# Fitting an antibody Fv to the charged helices of a NIPSNAP protein

The site on this bacterial NIPSNAP domain-containing protein is largely helical, with acidic and basic side chains crowded among a few hydrophobic ones. An antibody Fv that covers it has to replace the water around those charges with suitable partners, and a group that complements one residue may repel its neighbour.

Target sequence: MLHLMYLLKPTQKAHLDMTAFWHWVEKRDEWFYRTLEMTGERRWYVRTIGDNVHCLEHYVTFADEAAWGQYRSAVSKLCKDPEWEKIRTEQSLWWEILDSSLLNDAPFIVNLRK

Starting Fv: VH: QVQLQESGAEVMKPGASVKISCKATGYTFTFFWMEWVKQRPGHGLEWIGEINPSSGSTYYNEKFKGKATFTADTSSNTAYMQLSSLTSEDSAVYYCARDTFVFAYWGQGTTLTVSS VL: DIELTQSPATLSVTPGDSVSLSCRASQSVLDNLHWYQQKSHESPRLLIKYASTLESGIPSRFSGSGSGTDFTLSINSVETEDFGMYFCQQNDLLPYTFGGGTKLEIK

Modelled complex:
């Protein structure tokens, strides 16, 4: 299973009204993934301690590399729609993308209590 | 083919409550927020608030907190707005609208008359 | 709340005239400003989104311009079907707000 991660820093606009920011995040999450059926679970976290406190971590899963490839192709096609691309690029008003990474599952499973 | 069908006109007494419905067809109901808008003659359009049918999350214009309550029924693809403690100021046409960052689809409107 | 001020309140014109309707925001809404038409006894109809993008199915005689605080809806060669109310709306900040409207009427 693959995990795509984004590290996102809210802008000054976001800090001026965090209720509006989270409202925008919720609407954007539904809008962005609406037609992206190759994606699995999505998670949103806020960092509370360590580096980049109060930045967001966003995770989306893919069953395998084929699903990841389908995702890249689908997003590339959506970016050619001027209206979709306008909404996508408005994200820069609300957050800065500090980092992105693609993770695989580790080759072992931690032994869990039965 | 997106269609928002609102419930019929209502005549109510002051102090009563009313529940207006907005039935959605032609799209996946849980993929879009539902907006509610009030229109009084001479007062234009006022945004009441919105509901996310998927999560149940709601946002209200401060002016309507305590007046309006939103719910959604995903089994019937219907959004609801309840207005409580009605006064003559609540006499208006009420619209539902589907949000895709713009209000492209609107219900036909529900006329509410609160009369003595 | 972001206040949207529309002017004029009423605009009386003859079919064939070209007109401009103004919407001014109390603070910047960037291009998150949208225009609606409402004819008598009808629901609002989206005309222009994001200040200048024409909605699908809207005649090309409609156009929008502006950004920040000052916005304009233009109708080139008004037709008889264009008479009615016009509202601007912002969705940059909660609560979403509408302008008071401009009535376009026959002279």
């Amino acid at each position: 299973m693959l995990h795509l991660m984004y590290l996102l820093k809210p802008t000054q606009k976001a800090h001026l009204d965090m209720t509006a920011f989270w409202h925008w995040v919720e609407k954007r999450d539904e809008w962005f993934y609406r037609t992206l059926e190759m994606t699995g679970e999505r998670r949103w976290y806020v960092r509370t301690i360590g580096d980049n406190v109060h930045c967001l971590e966003h995770y989306v899963t893919f069953a395998d590399e084929a699903a990841w490839g389908q995702y890249r192709s689908a997003v590339s096609k959506l970016c050619k729609d001027p209206e979709w691309e306008k909404i996508r690029t408005e994200q820069s008003l609300w957050w800065e993308i500090l980092d992105s990474s693609l993770l695989n599952d580790a080759p072992f499973i931690v032994n869990l209590r039965k | 083919q997106v269609q928002l069908q609102e419930s019929g006109a209502e005549v109510m007494k002051p102090g009563a409550s009313v529940k207006i419905s907005c039935k959605a067809t032609g799209y996946t109901f849980t993929f879009f927020w539902m907006e509610w808008v009030k229109q009084r003659p001479g007062h234009g359009l006022e945004w009441i608030g919105e509901i996310n049918p998927s999560s149940g999350s709601t946002y209200y214009n401060e002016k309507f907190k305590g007046k309006a309550t939103f719910t959604a029924d995903t089994s019937s693809n219907t959004a609801y707005m309840q207005l409580s403690s009605l006064t003559s100021e609540d006499s208006a046409v009420y619209y539902c609208a589907r949000d895709t960052f713009v209000f492209a689809y609107w219900g036909q409107g529900t006329t509410l008359t609160v009369s003595s | 709340d972001i206040e949207l001020t529309q002017s004029p309140a009423t605009l009386s014109v003859t079919p064939g005239d070209s007109v401009s309707l103004s919407c001014r925001a109390s603070q910047s809404v960037l291009d998150n400003l949208h225009w609606y038409q409402q004819k008598s006894h009808e629901s609002p109809r989206l005309l222009i989104k994001y200040a200048s993008t024409l909605e699908s199915g809207i005649p090309s005689r409609f156009s929008g311009s502006g950004s920040g605080t000052d916005f304009t809806l233009s109708i080139n060669s008004v037709e008889t079907e264009d008479f009615g109310m016009y509202f601007c709306q912002q969705n940059d900040l909660l609560p979403y707000t509408f302008g008071g409207g401009t009535k376009l009427e026959i002279k």

All structures and binding outcomes here are computed, and none is measured. Binder residues carry H: for the heavy chain or L: for the light chain, and residues without a prefix belong to the target. Numbering runs sequentially along each chain. Each trial is compared with the parent, the best design up to that point.

## CDR-L1 and CDR-H1 against the two helices

Trial 1. Under L:p.Asp31Thr, binding to the target is predicted to be far worse. In the parent, this CDR-L1 aspartate forms a salt bridge with Lys86 while lying close to the like-charged Glu90. Threonine removes both the attraction and the repulsion. The variant cannot be placed reliably on the target, so its contacts are unknown, but the result suggests that the bridge is worth more than the repulsion costs.

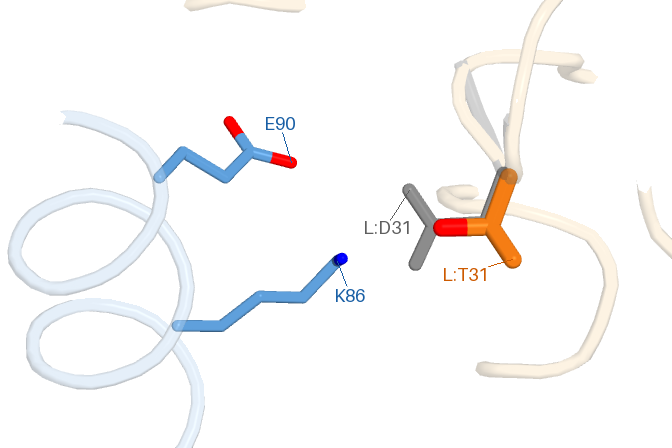
L:p.Asp31Thr is overlaid on the parent's pose near Lys86 and Glu90, with the old side chain gray, the new one orange and target residues blue. These views use one predicted model apiece and draw its polar contacts as dashes; the text counts only contacts that most of the models share.

Trial 2. H:p.Trp33Val yields a binder predicted to be much looser than the parent. The CDR-H1 tryptophan rests against Glu26 and Lys27 and donates a hydrogen bond to Glu30. No dependable complex emerges with valine, which is probably too short to cover the aliphatic parts of these side chains as a ring does.

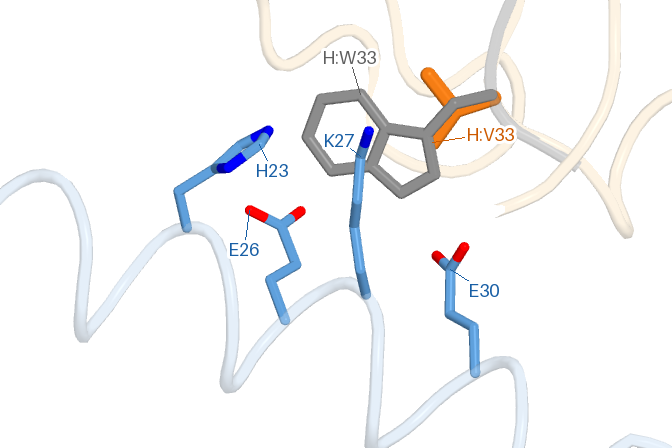
H:p.Trp33Val is overlaid on the parent's pose with His23, Glu26, Lys27 and Glu30.

Trial 3. Introduced into the binder, L:p.Asp31Ile severely compromises predicted affinity. The binding mode is again unresolved. Isoleucine offers a greasy surface where aspartate paired with Lys86. With both a polar and a nonpolar replacement faring badly, the missing carboxylate is the likeliest cause, although their shared beta-branching could also disturb the loop.

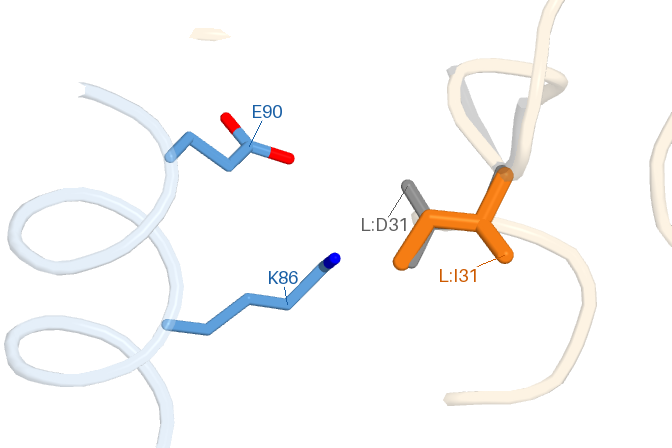
L:p.Asp31Ile is overlaid on the parent's pose beside Lys86 and Glu90.

## CDR-H1 at Arg34, and the flanks

Trial 4. Under H:p.Phe31His, modelled binding improves. Both rings lie against Arg34, and both residues hydrogen-bond to it through their backbone, so these contacts do not explain the gain. A smaller, more polar ring may simply suit this charged setting better. The variant becomes the parent.

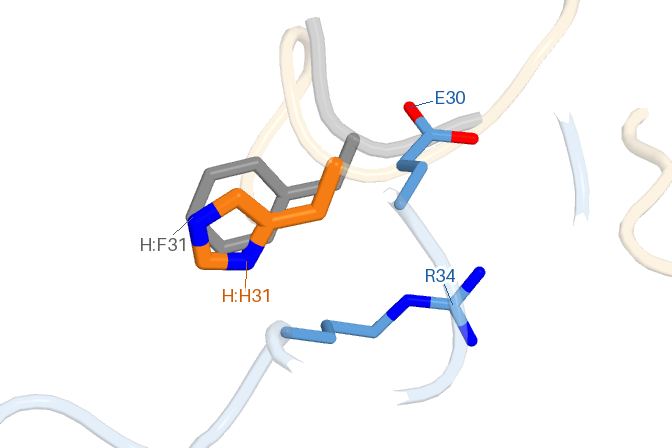
H:p.Phe31His is shown with Glu30 and Arg34.

Trial 5. H:p.Phe32Met + H:p.Tyr59Asp likely makes a far looser binder than the parent. Before mutation, H:Phe32 leans on Arg34 and makes a backbone hydrogen bond to Glu30, while H:Tyr59 in CDR-H2 covers His23 and Glu26 and hydrogen-bonds to the latter. The variant has no trustworthy pose. It gives up aromatic surface at both positions and may bring an acid near Glu26; either mutation could be responsible.

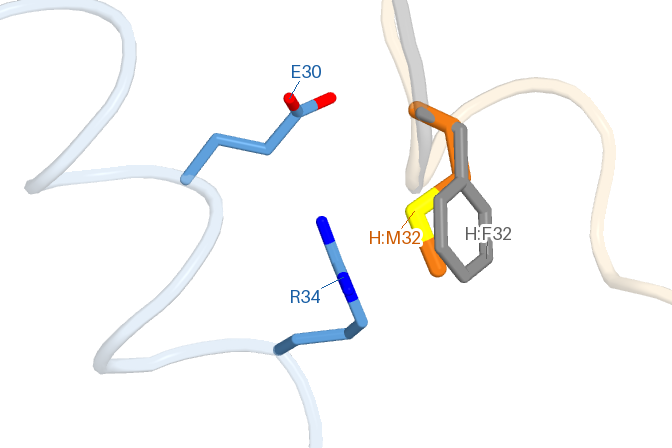
H:p.Phe32Met is overlaid on the parent's pose near Glu30 and Arg34.

Trial 6. With H:p.Phe32Trp + L:p.Leu30Trp in the binder, predicted affinity is roughly conserved. H:Trp32 still meets Arg34 but lacks the backbone hydrogen bond to Glu30. In CDR-L1, L:Trp30 retains the leucine's contact with Leu93 and also reaches Lys13. There appears to be room for larger rings, though a gain at one position could mask a loss at the other. The parent is retained.

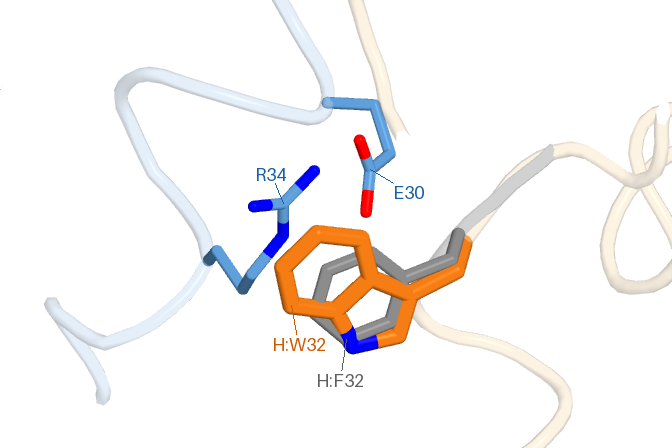
H:p.Phe32Trp is shown beside Glu30 and Arg34.

## Around Glu26, Lys27 and Glu30

Trial 7. Under H:p.Trp33Tyr + H:p.Ser54Arg, computed binding is worse. Tyrosine lies against Glu26, Lys27 and Glu30, and hydrogen-bonds to Glu26 where tryptophan bonded to Glu30. In CDR-H2, H:Ser54 has no persistent contact, whereas arginine rests on Glu30 and forms salt bridges with it and Asp29, at the price of approaching the positive Arg42.

Nearby, H:Tyr59 loses its hydrogen bond to Glu26, and H:His31 now bonds to the backbone of Arg34 instead of bonding through its own backbone. The new charge pairs evidently do not guarantee a net gain, and this trial alone cannot assign the cost.

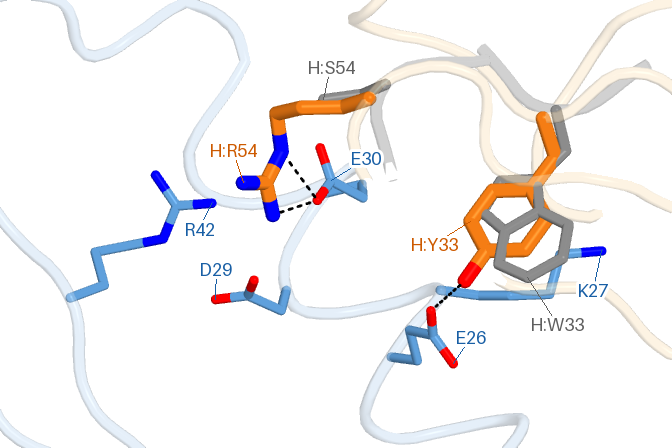
H:p.Trp33Tyr + H:p.Ser54Arg is shown with Glu26, Lys27, Asp29, Glu30 and Arg42.

Trial 8. H:p.Ser55Asp + H:p.Ser57Pro is expected to bind much more loosely than the parent. H:Ser55 only grazes Glu26, while H:Ser57 hydrogen-bonds to it. The variant's placement is too uncertain to read. Aspartate would confront Glu26 with a like charge, and proline removes a hydroxyl and constrains CDR-H2, but their effects cannot be separated.

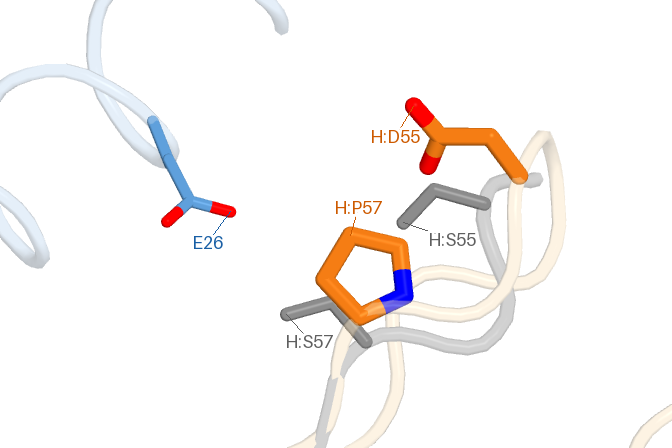
H:p.Ser55Asp + H:p.Ser57Pro is shown beside Glu26.

Trial 9. Introduced together, H:p.Glu50Pro + H:p.Phe101Tyr sharply reduces predicted affinity. In the parent, H:Glu50 forms a salt bridge with Lys27 and both touches and hydrogen-bonds to His23. H:Phe101 in CDR-H3 nestles against Lys27, Trp31 and Ile87. No credible pose is found for the variant. Proline cannot supply the glutamate's polar interactions, and tyrosine may push a hydroxyl into a largely nonpolar patch; either could account for the drop.

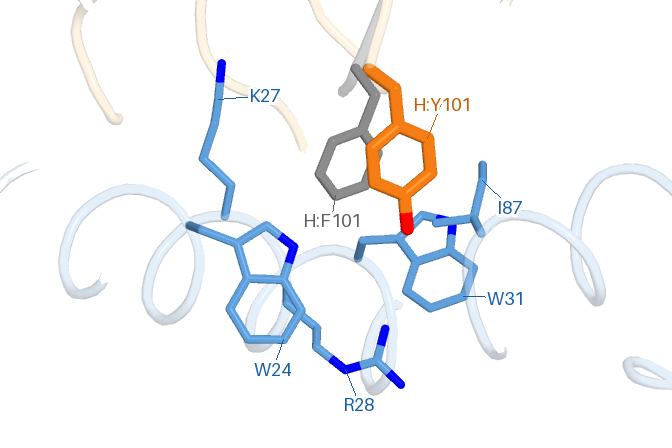
H:p.Phe101Tyr is overlaid on the parent's pose among Trp24, Lys27, Arg28, Trp31 and Ile87.

Trial 10. Under H:p.Trp33Phe + H:p.Ser54Arg, binding is predicted to be better. Phenylalanine keeps the packing on Glu26 and Lys27 without tryptophan's hydrogen bond to Glu30. Arginine again pairs with Asp29 and Glu30 close to Arg42. H:Asn52 gains hydrogen bonds to Glu26 and Glu30 and packs against Glu26. Meanwhile, Arg34 loses its hydrogen bonds with H:Thr100 and the H:His31 backbone, and the salt bridge from L:Asp92 to Lys13 disappears.

This variant differs from that of trial 7 only by a hydroxyl, so phenylalanine is favored over tyrosine at H:33 alongside H:Arg54. Perhaps the plain ring leaves H:Asn52 freer to engage the glutamates. Neither mutation is tested alone against the parent, and both are carried forward.

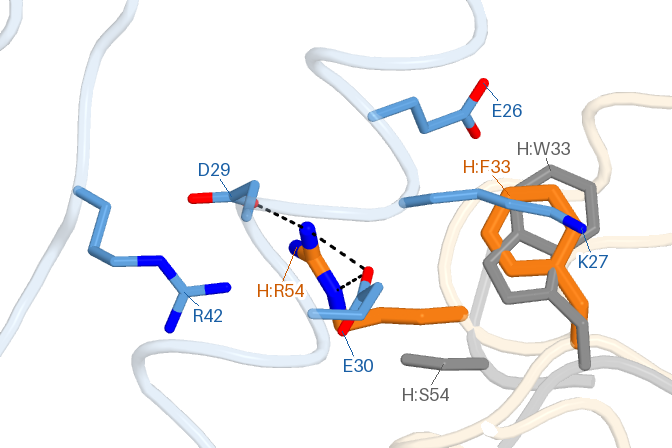
H:p.Trp33Phe + H:p.Ser54Arg is shown with Glu26, Lys27, Asp29, Glu30 and Arg42.

## CDR-H3 and its neighbours, from Lys27 to Arg34

Trial 11. H:p.Phe32Tyr + H:p.Thr100Trp gives a binder likely to be far looser than the parent. Tyrosine meets Arg34 as phenylalanine does. H:Thr100 only brushes Arg34, while tryptophan spreads across Glu30, Trp31 and Arg34, and H:Arg54 loses its salt bridge to Asp29. The bulky indole may displace its surroundings despite making more contact, although the pair does not isolate it.

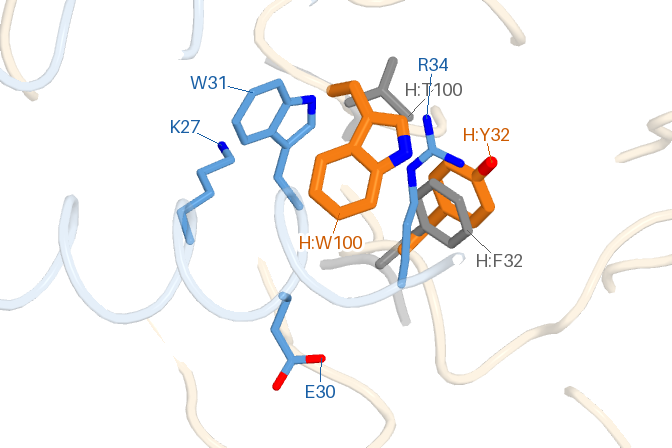
H:p.Phe32Tyr + H:p.Thr100Trp is shown with Lys27, Glu30, Trp31 and Arg34.

Trial 12. Placed in the binder, H:p.Thr30Asp + H:p.Asp99Lys greatly weakens modelled affinity. H:Thr30 sits at the fringe of Glu30, and H:Asp99 forms a salt bridge with Lys27. The variant settles into no reliable pose. Each mutation could set like charges face to face, aspartate against Glu30 and lysine against Lys27, so repulsion is a plausible cause at either position.

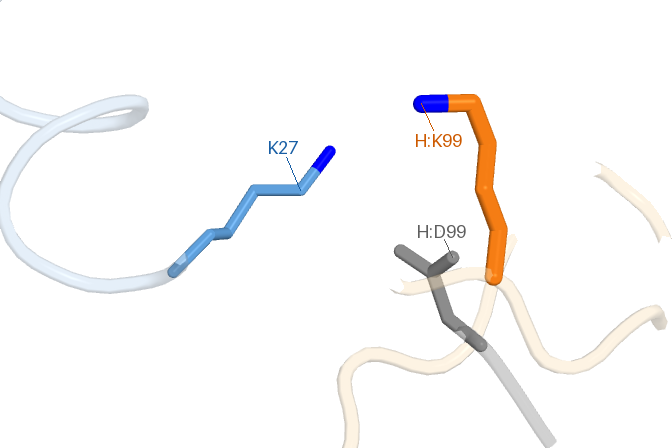
H:p.Asp99Lys is shown beside Lys27.

Trial 13. Under H:p.Arg54His + H:p.Asp99Ser, computed binding is better. Histidine packs against Glu30 and hydrogen-bonds to it, giving up arginine's salt bridges but also its unfavorable proximity to Arg42. Serine surrenders the salt bridge to Lys27 and scarcely reaches that residue. Next to it, however, H:Thr100 gains a backbone hydrogen bond to Lys27 and packing against Lys27 and Trp31.

The lysine already has acidic partners in H:Glu35 and H:Glu50, so another buried acid may be dispensable, and its removal may let CDR-H3 settle closer. The credit belongs to the pair, and this variant becomes the parent.

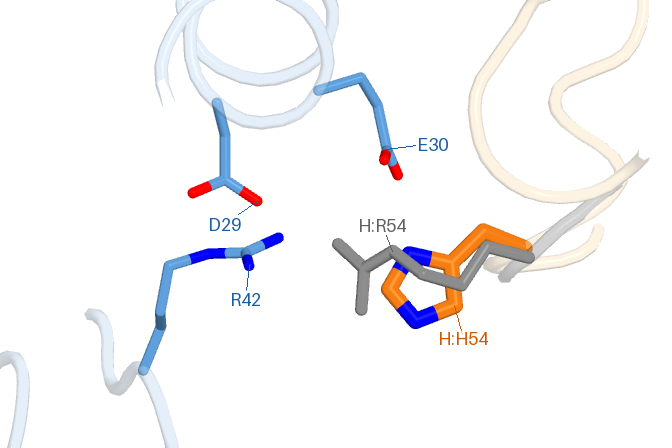
H:p.Arg54His is shown with Asp29, Glu30 and Arg42.

Trial 14. H:p.His54Arg + H:p.Thr100Ser is predicted to bind more loosely than the parent. Arginine trades histidine's hydrogen bond for salt bridges to Asp29 and Glu30, again close to Arg42. H:Ser100 keeps threonine's backbone bond to Lys27 and its hydrogen bond to Arg34, but loses the packing on Lys27 and Trp31. New contacts from H:Phe33 to Glu30 and a hydrogen bond from H:Ser99 to Lys27 apparently do not compensate. Either mutation may contribute.

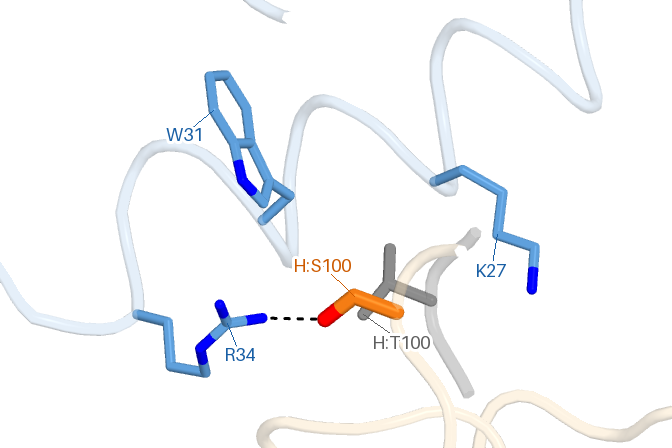
H:p.Thr100Ser is shown with Lys27, Trp31 and Arg34.

Trial 15. Introduced alone, H:p.Phe32Tyr leaves predicted affinity essentially unchanged. Either ring lies against Arg34, and the hydroxyl finds no target partner. Although the parent has changed since trial 11, this tolerance points to H:Trp100 as the likelier cause of that loss. Phenylalanine stays.

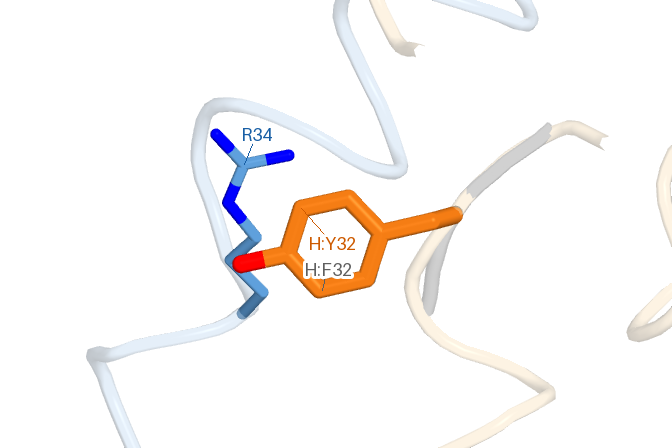
H:p.Phe32Tyr is shown beside Arg34.

Trial 16. Under H:p.Thr100Ser + L:p.Thr53Gln, binding is expected to be worse. Serine again preserves the hydrogen bonds to Lys27 and Arg34 while shedding the packing on Lys27 and Trp31, and H:Ser99 again bonds to Lys27. In CDR-L2, threonine skims Glu83, and glutamine makes only glancing contact with Glu83 and Lys86. The loss shared with trial 14 suggests that the H:Thr100 methyl group matters, though the serine mutation is never tested alone.

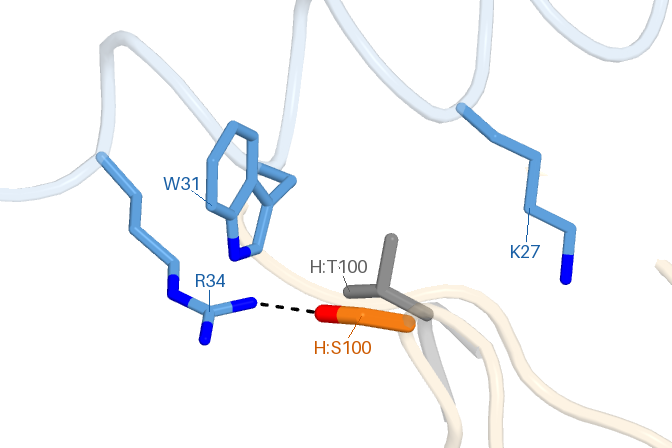
H:p.Thr100Ser is shown against Lys27, Trp31 and Arg34.

## The whole interface

The best design is the variant from trial 13, which differs from the start by H:p.Phe31His + H:p.Trp33Phe + H:p.Ser54His + H:p.Asp99Ser. It is predicted to bind far better than the starting Fv, with a confidently modelled interface.

Final Fv: VH: QVQLQESGAEVMKPGASVKISCKATGYTFTHFFMEWVKQRPGHGLEWIGEINPHSGSTYYNEKFKGKATFTADTSSNTAYMQLSSLTSEDSAVYYCARSTFVFAYWGQGTTLTVSS VL: DIELTQSPATLSVTPGDSVSLSCRASQSVLDNLHWYQQKSHESPRLLIKYASTLESGIPSRFSGSGSGTDFTLSINSVETEDFGMYFCQQNDLLPYTFGGGTKLEIK

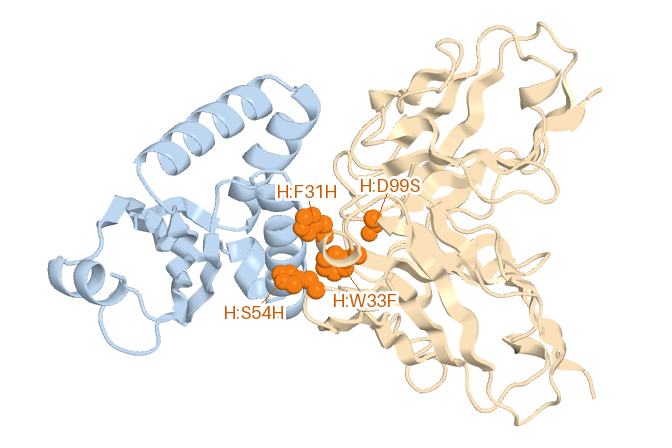
The final complex has the target in pale blue, the binder in pale orange and the side chains that differ from the start as orange spheres.

The predictions favor a binder that surrounds Lys27 with both charge and nonpolar surface. H:Glu35 and H:Glu50 supply the acids, L:Tyr96 and the H:Thr100 backbone supply hydrogen bonds, and H:Phe33 and H:Phe101 supply rings, the latter also covering Trp31 and Ile87. H:33 appears to need an aromatic side chain, with phenylalanine preferred to tyrosine in the background tested. At H:100, threonine seems to offer the right size, a hydroxyl for Arg34 and a methyl for packing. A small neutral residue can serve at H:99.

Glu26 and Glu30 are served in the best model by hydrogen-bond donors at H:Asn52, H:His54, H:Ser55, H:Ser57 and H:Tyr59. Arg34 takes rings, with histidine favored over phenylalanine at H:31 and phenylalanine or tyrosine comparable at H:32. On the light chain, the predictions strongly favor keeping L:Asp31 opposite Lys86. L:Lys49 pairs with Glu83 and L:Tyr50 covers Lys86 and Ile87, though neither is varied here.

The clearest things to avoid are valine at H:33 and threonine or isoleucine at L:31. Paired mutations also argue, less directly, against acids facing Glu26 or Glu30, a base facing Lys27, proline in CDR-H2, and either enlarging or trimming H:Thr100. On this mixed-charge surface, extra salt bridges or a larger contact area do not by themselves bring tighter predicted binding.